Side-chain replacements in a minibinder against a Legionella WYL domain-containing protein

The binder covers a surface near the C-terminus of the target sequence, from a Legionella WYL domain-containing protein. Here a loop presenting proline and phenylalanine leads into a strand with accessible backbone groups, and basic side chains lie nearby.

Target sequence: MNLIEHMINHAIINRKIIHFIYDGYVRQVEPHHYGILNQSMQLHGYQISNGSKSGELPEWRNFKFDHIQNLSINDHTFERRPDHHPFNSNYSKIIKTV

Starting binder, 87 residues: SELAELLKILKAIQTMSPAAKAALVRELAKIPGILKLIEKLLYALNEVADRDPRAEILKDAAFDLGFAVKEVRKEEGEEGGEEEASQ

This is the structural model for those sequences.
């Protein structure tokens, strides 16, 4: 298990908020599951703050592992969002979920 | 144990022919609320999967079942297909 996967897995198990840089924006995200989407490893998370191309927040987003930079785990925790649906996210495999 | 009983059921299903498995999935897809039930099972198994290899096996099987039911519903002119990029 590489470092990014290990950190995301740990954050999901312990329900901790994460920060990272993605597409030039700092992202604050509640990580809910990760697995295979469109043949790549991706994170499905609820983005609480900072920018994105779409501009809408808070919002569910998918993040390719290969594009995540400067990942850090916050001490703040979150609860599983009631609208989280593992079968509704188009993932073909889920490795870990909340 | 409940995990041992669930594994017996999974093993029995795994001995079925591909045609019989497909027929089973089609019948399950007709049951209202089946995807919500499978989802609840998936969450419960996920809570113990780090501590019990039987739960990990069953979690993967539950996910595959839920995925298969959604695929059958899509093929049969479904109303409940989930197409959002986010949930």
């Amino acid at each position: 298990m590489n470092l990014i996967e290990h950190m995301i897995n740990h954050a999901i198990i312990n329900r901790k908020i994460i920060h990272f840089i993605y597409d030039g924006y700092v992202r604050q995200v509640e990580p809910h599951h990760y697995g295979i989407l469109n043949q790549s490893m991706q994170l499905h998370g609820y983005q609480i703050s900072n920018g994105s191309k779409s501009g809408e927040l808070p919002e569910w987003r998918n993040f390719k592992f290969d594009h995540i930079q400067n990942l850090s785990i916050n001490d703040h925790t979150f609860e599983r969002r009631p609208d989280h649906h593992p079968f509704n996210s188009n993932y073909s495999k889920i490795i870990k979920t909340v | 144990s409940e995990l041992a009983e669930l594994l017996k059921i999974l093993k029995a299903i795994q001995t079925m022919s591909p045609a019989a498995k497909a027929a089973l999935v089609r019948e399950l897809a007709k049951i209202p609320g089946i995807l919500k039930l499978i989802e609840k099972l998936l969450y419960a198994l996920n809570e113990v999967a780090d501590r019990d290899p039987r739960a990990e096996i069953l979690k993967d099987a539950a996910f595959d079942l839920g995925f298969a039911v959604k695929e059958v519903r899509k093929e049969e002119g479904e109303e409940g297909g989930e197409e959002e990029a986010s949930q």

Initially, the binder's third helix lies against target Pro86, Phe87 and Thr97, while its fourth meets target Phe87 and the strand from Ser92 to Ile95. All structures and binding effects described here are computed rather than measured. Each design derives from the parent, meaning the best design so far, and replacements are carried forward only where stated.

Design 1. Under the Ser86Arg replacement, interaction with the target is predicted to be essentially unaffected. The serine's hydrogen bond to target Glu59 gives way to a glancing contact with target Asn88, against which binder Glu82 no longer rests. These contacts at the binder's tail appear dispensable.

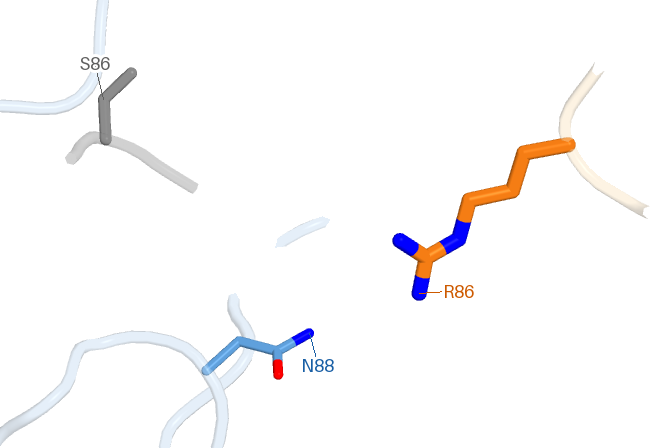
Ser86Arg near target Asn88, with the parent laid onto the new pose, the old side chain gray, the new one orange and target residues blue. The close-ups each come from a single predicted structure, whose polar contacts are dashed; the description keeps to bonds found in a majority of the models.

Design 2. Modeling suggests that with Asp60Leu the binder loses affinity. The aspartate, in the fourth helix, only grazes target Lys93, and the variant cannot be placed reliably. A negative charge near that lysine may help, but so faint a contact does not establish the cause.

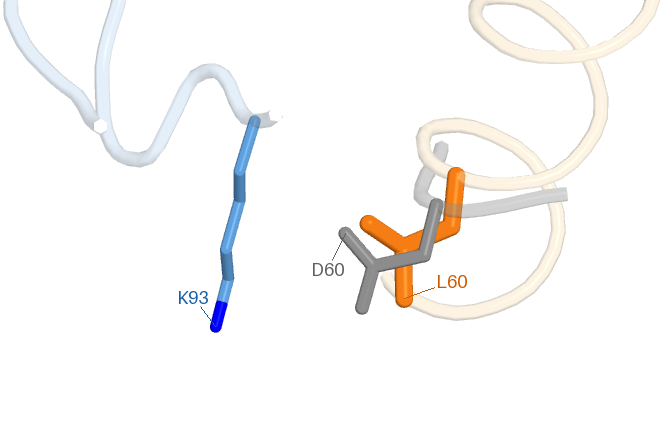
Asp60Leu, shown with target Lys93.

Design 3. Given Leu42Val, binding is expected to be about the same. Leucine in the third helix rests against target Pro86 and Phe87, whereas the shorter valine scarcely reaches target Phe87 and Thr97. The leucine's packing seems to contribute little.

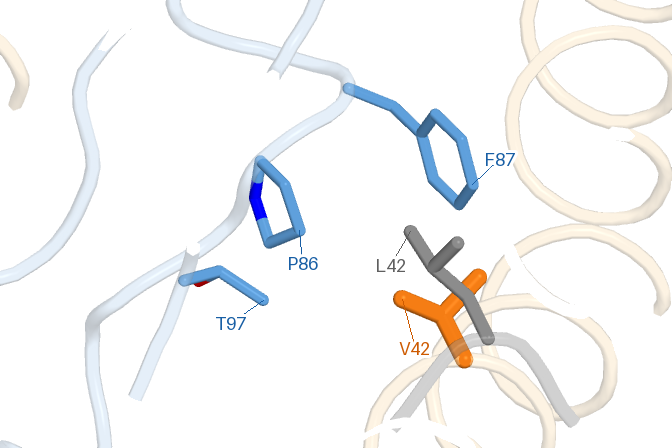
Leu42Val, shown with target Pro86, Phe87 and Thr97.

Design 4. Relative to the parent, Tyr43Trp with Asn46Glu makes the predicted interaction far weaker. In the parent's third helix, Tyr43 lies against target Arg80, His84 and Pro86 and hydrogen-bonds to that histidine, while Asn46 bonds to the backbone of target Thr97. The variant has no dependable pose. Tryptophan lacks the hydroxyl and glutamate lacks the amide donor, so either could disrupt these bonds.

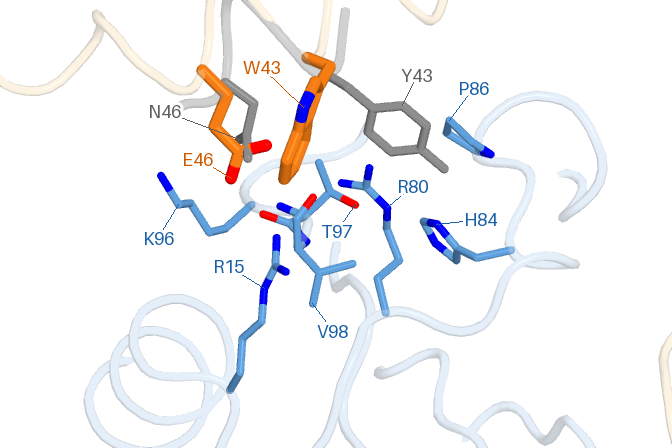
Tyr43Trp and Asn46Glu laid onto the parent's pose, with target residues including Arg80, His84, Pro86 and Thr97.

Design 5. Under Asp50Asn, computed binding is largely unaffected. This binder loop position exchanges a salt bridge with target Lys96 for a hydrogen bond to the backbone of target Thr97. The pose shifts, with packing lost along the third helix and gained along the fourth, and these changes may offset one another.

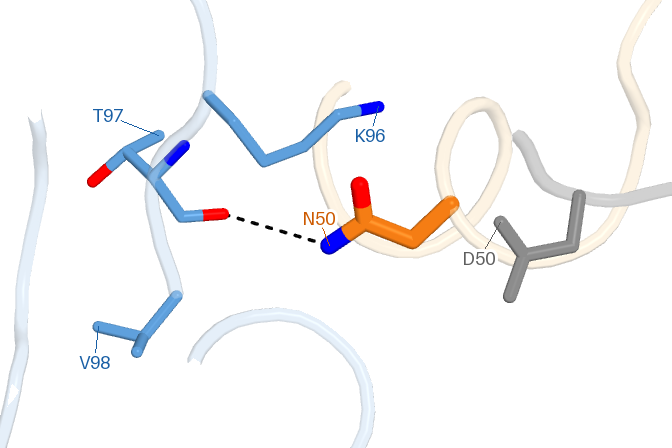
Asp50Asn with target Lys96, Thr97 and Val98, the parent laid onto the new pose.

Design 6. Modeling suggests that with Glu82His the binder retains its affinity. Near the end of the fourth helix, packing against target Asn88 gives way to a hydrogen bond with target Asn90. Binder Lys70 now leans on target Asn88, possibly compensating.

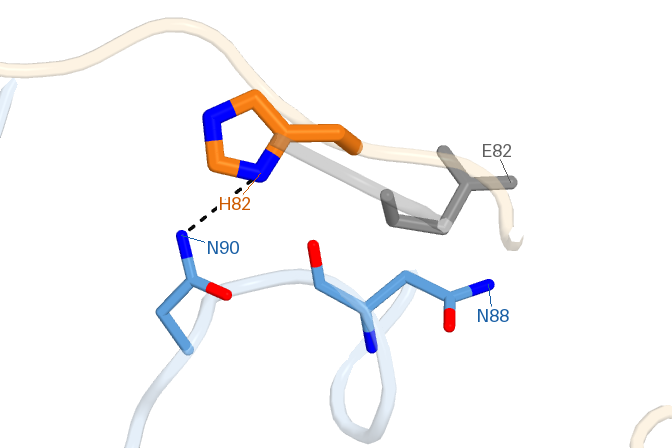
Glu82His with target Asn88 and Asn90, the parent laid onto the new pose.

Design 7. Given Glu47Leu, binding is expected to diminish. The glutamate, in the third helix, forms a salt bridge with target Arg15 that leucine cannot make. Loss of this charge pair is the likely cause, although the variant's placement is uncertain.

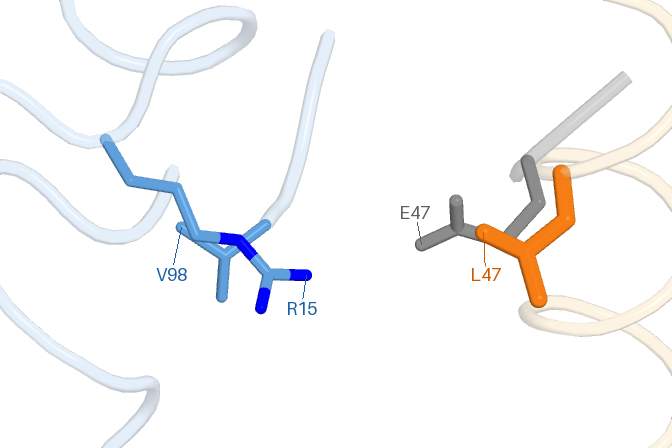
Glu47Leu laid onto the parent's pose, with target Arg15 and Val98.

Design 8. Relative to the parent, Phe67Leu makes the predicted interaction far stronger. Phenylalanine in the fourth helix only brushes target Phe87, Tyr91 and Ser92, whereas leucine settles against the Phe87 ring. Binder Asn46 gains packing and a backbone hydrogen bond with target Lys96, and binder Phe63 reaches target Tyr91. Removing a rigid ring may let both helices seat more closely. This design becomes the parent.

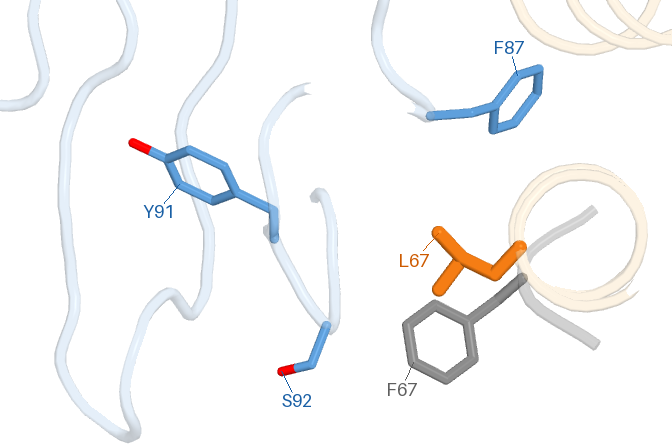
Phe67Leu, shown with target Phe87, Tyr91 and Ser92.

Design 9. Under Leu67Lys, the modelled interaction is neither favoured nor disfavoured. Packing against target Phe87 is exchanged for a hydrogen bond to the backbone of target Tyr91. The position apparently accepts a flexible, nonaromatic side chain making either kind of contact. The parent keeps leucine.

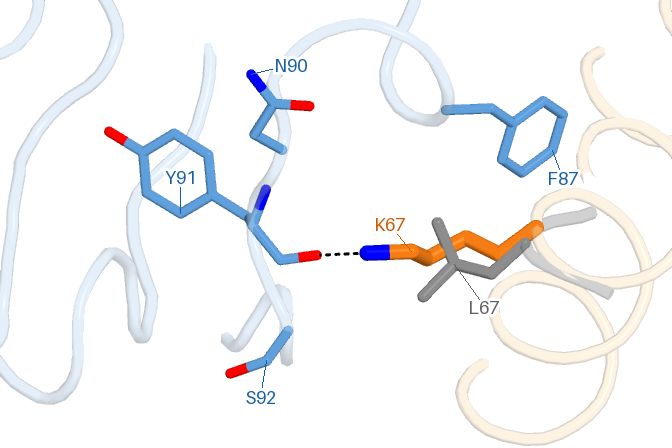
Leu67Lys, shown with target Phe87, Asn90, Tyr91 and Ser92.

Design 10. Modeling suggests that with Glu84Asp the binder keeps roughly the same affinity. The glutamate skims target Asn90, and the shorter aspartate rests against target Asn88. The charge is conserved, and the new peripheral contact seems to add little.

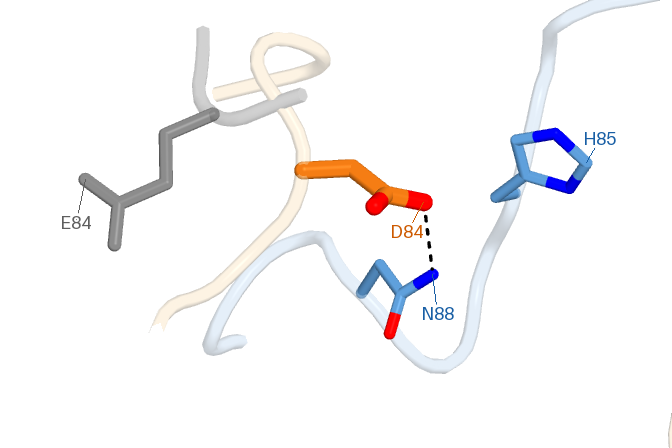
Glu84Asp with target His85 and Asn88, the parent laid onto the new pose.

Design 11. Given Leu67Asp and Ser86Asp, binding is expected to be greatly diminished. Binder position 67 loses its packing against target Phe87 and finds no lasting substitute, while position 86 remains in marginal contact around target Trp60 and Asn62. Binder Lys70 moves its hydrogen bond from target Asn88 to the Phe87 backbone. A short, charged side chain beside a hydrophobic ring is a plausible cause, but neither replacement is tested alone.

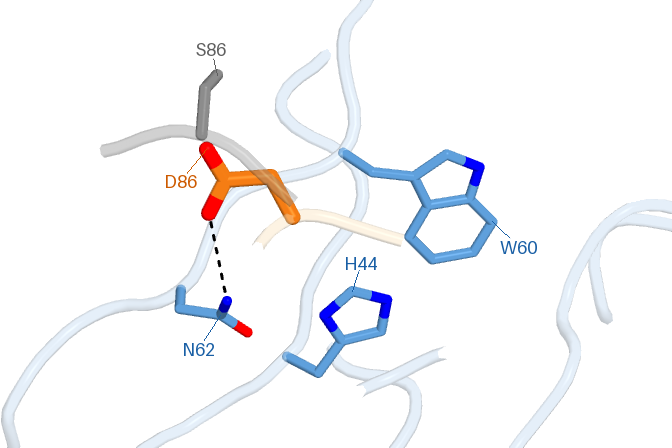
Ser86Asp, shown with target His44, Trp60 and Asn62.

Design 12. Relative to the parent, Asn46Val with Phe63Gln makes the computed interaction much weaker. In the parent, Asn46 hydrogen-bonds with target Lys96 and Thr97, and Phe63 covers target Phe87 and Tyr91 through Ile94. Valine has no polar side-chain group, and glutamine has no aromatic face. No reliable pose emerges, and the two effects cannot be separated.

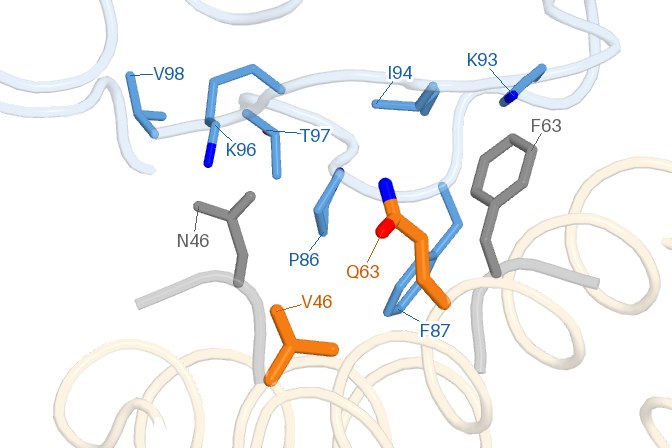
Asn46Val and Phe63Gln, with target residues including Phe87, Ile94, Lys96 and Thr97.

Design 13. Under Glu5Arg and Leu35Met together, interaction with the target is predicted to be favoured. Position 5, in the binder's first helix, has no persistent target contact before or after. In the third helix, methionine lies against target Phe87, which leucine hardly reaches. Binder Tyr43 gains contact with target Thr97, and binder Lys70 trades packing against target Phe87 for a bond to its backbone. Methionine's reach offers the simpler explanation, though a charge effect from Glu5Arg is not excluded. Both replacements pass into the new parent.

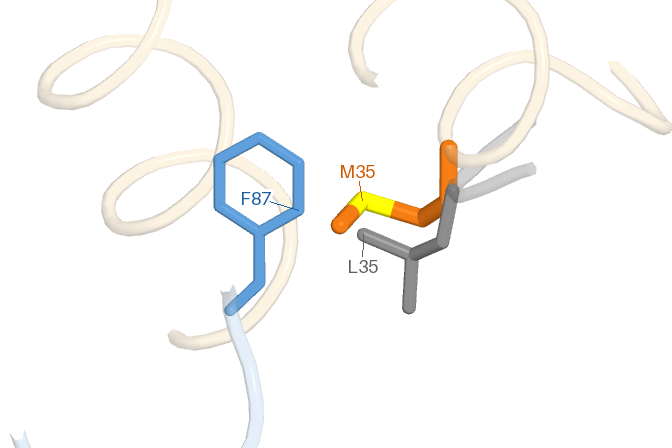
Leu35Met, shown with target Phe87.

Design 14. Modeling suggests that with Glu39Ile and Glu83Tyr the binder retains its affinity. Isoleucine extends the contact at position 39 from target Pro86 to His85 and Phe87, while position 83 loses a faint contact with target Asn88. Binder Leu67 gains packing against target Ser92, but binder Lys70 loses its bond to target Asn88. Gains and losses may cancel.

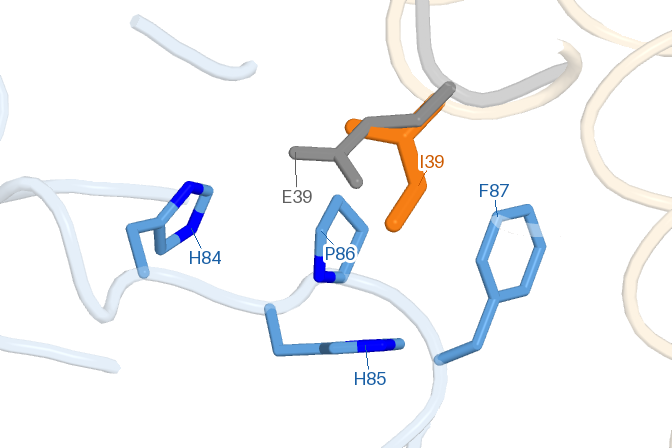
Glu39Ile, shown with target His84, His85, Pro86 and Phe87.

Design 15. Given Asn46Phe, binding is expected to fall sharply. The asparagine fits against target Lys96 and Thr97 and hydrogen-bonds to the strand backbone, whereas the variant cannot be positioned with confidence. A bulky ring probably suits this site poorly, and a need for a small amide would also fit the paired designs carrying glutamate or valine here.

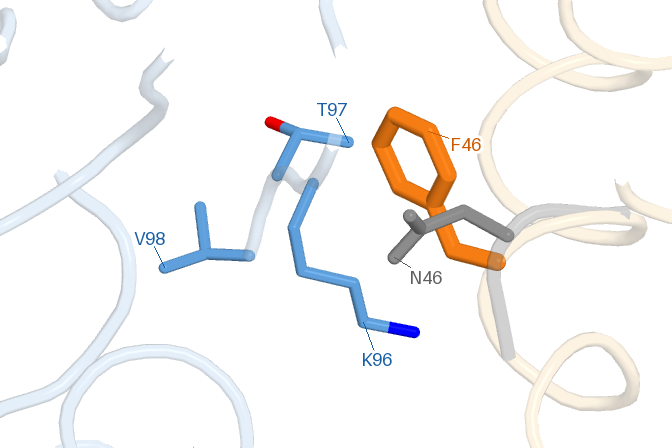
Asn46Phe laid onto the parent's pose, with target Lys96, Thr97 and Val98.

Design 16. Relative to the parent, Tyr43Asn with Ser86Tyr makes the predicted interaction far weaker. Binder Tyr43 contacts target Arg80, His84 and Thr97 and bonds to the histidine, but asparagine only grazes target Arg80 and Val98. Binder position 86 trades its bond to target Glu59 for a light touch on Trp60, and binder Asn46 loses packing against target Lys96. Since position 86 tolerates arginine, losing Tyr43 is the likelier cause, although it is not isolated.

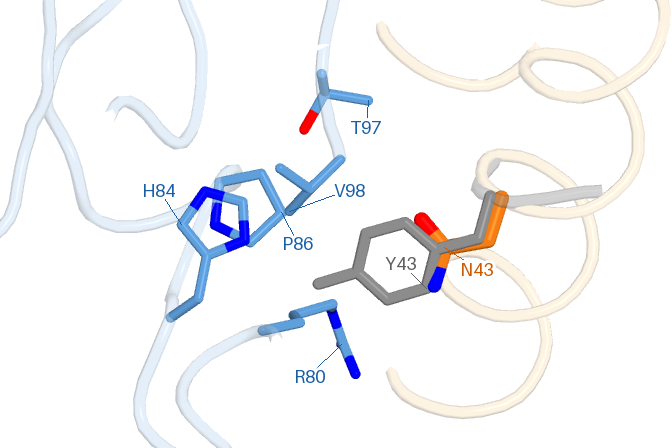
Tyr43Asn, shown with target Arg80, His84, Pro86, Thr97 and Val98.

Design 17. Under Leu42Phe, the modelled interaction is favoured. Leucine in this parent rests only against target Pro86, whereas phenylalanine also reaches target Phe87, Ile94 and Thr97. The ring appears to bridge the target's loop and strand, which neither leucine nor valine does firmly. This design becomes the parent.

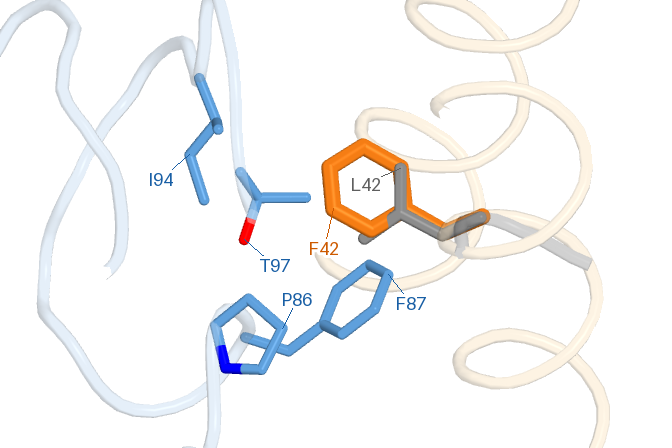
Leu42Phe, shown with target Pro86, Phe87, Ile94 and Thr97.

Design 18. Modeling suggests that with Phe63Ser the binder loses much of its affinity. Broad packing over target Phe87 and Tyr91 through Ile94 shrinks to slight contact with Phe87 and Ile94, and binder Lys59 loses its bond to the target Ile94 backbone. Serine is probably too small and polar to cover this patch.

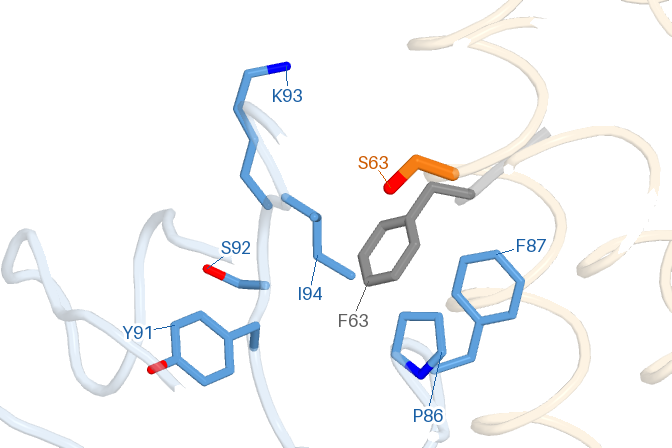
Phe63Ser, with target residues including Phe87, Tyr91, Ser92, Lys93 and Ile94.

The best overall is design 17, which carries Glu5Arg, Leu35Met, Leu42Phe and Phe67Leu. It is predicted to bind far better than the starting binder, and its interface is modelled with confidence.

Final sequence: SELARLLKILKAIQTMSPAAKAALVRELAKIPGIMKLIEKLFYALNEVADRDPRAEILKDAAFDLGLAVKEVRKEEGEEGGEEEASQ

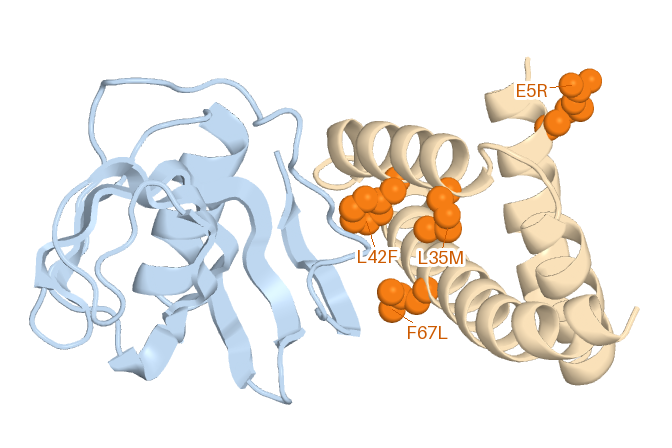
The final complex, with the target pale blue, the binder pale orange and side chains that differ from the start as orange spheres.

The predictions favor a binder that surrounds target Pro86, Phe87 and Ile94 with well-fitted hydrophobic side chains: phenylalanine at binder positions 42 and 63, supported by Ile38 and probably Met35. At binder position 67 they favor leucine or lysine over phenylalanine. The preferred polar contacts come from a small amide at 46 for the target's strand backbone, an acid at 47 for target Arg15 and probably tyrosine at 43 for target His84. Aspartate is also preferred to leucine at 60, for less clear reasons.

The predictions argue against shrinking binder Phe63, placing a bulky hydrophobe at 46 or exchanging the acids at 47 and 60 for leucine. On evidence from paired replacements only, they also disfavor aspartate at 67 and the loss of Tyr43. Changes at binder positions 39 and 50 and in the C-terminal tail bring no predicted gain.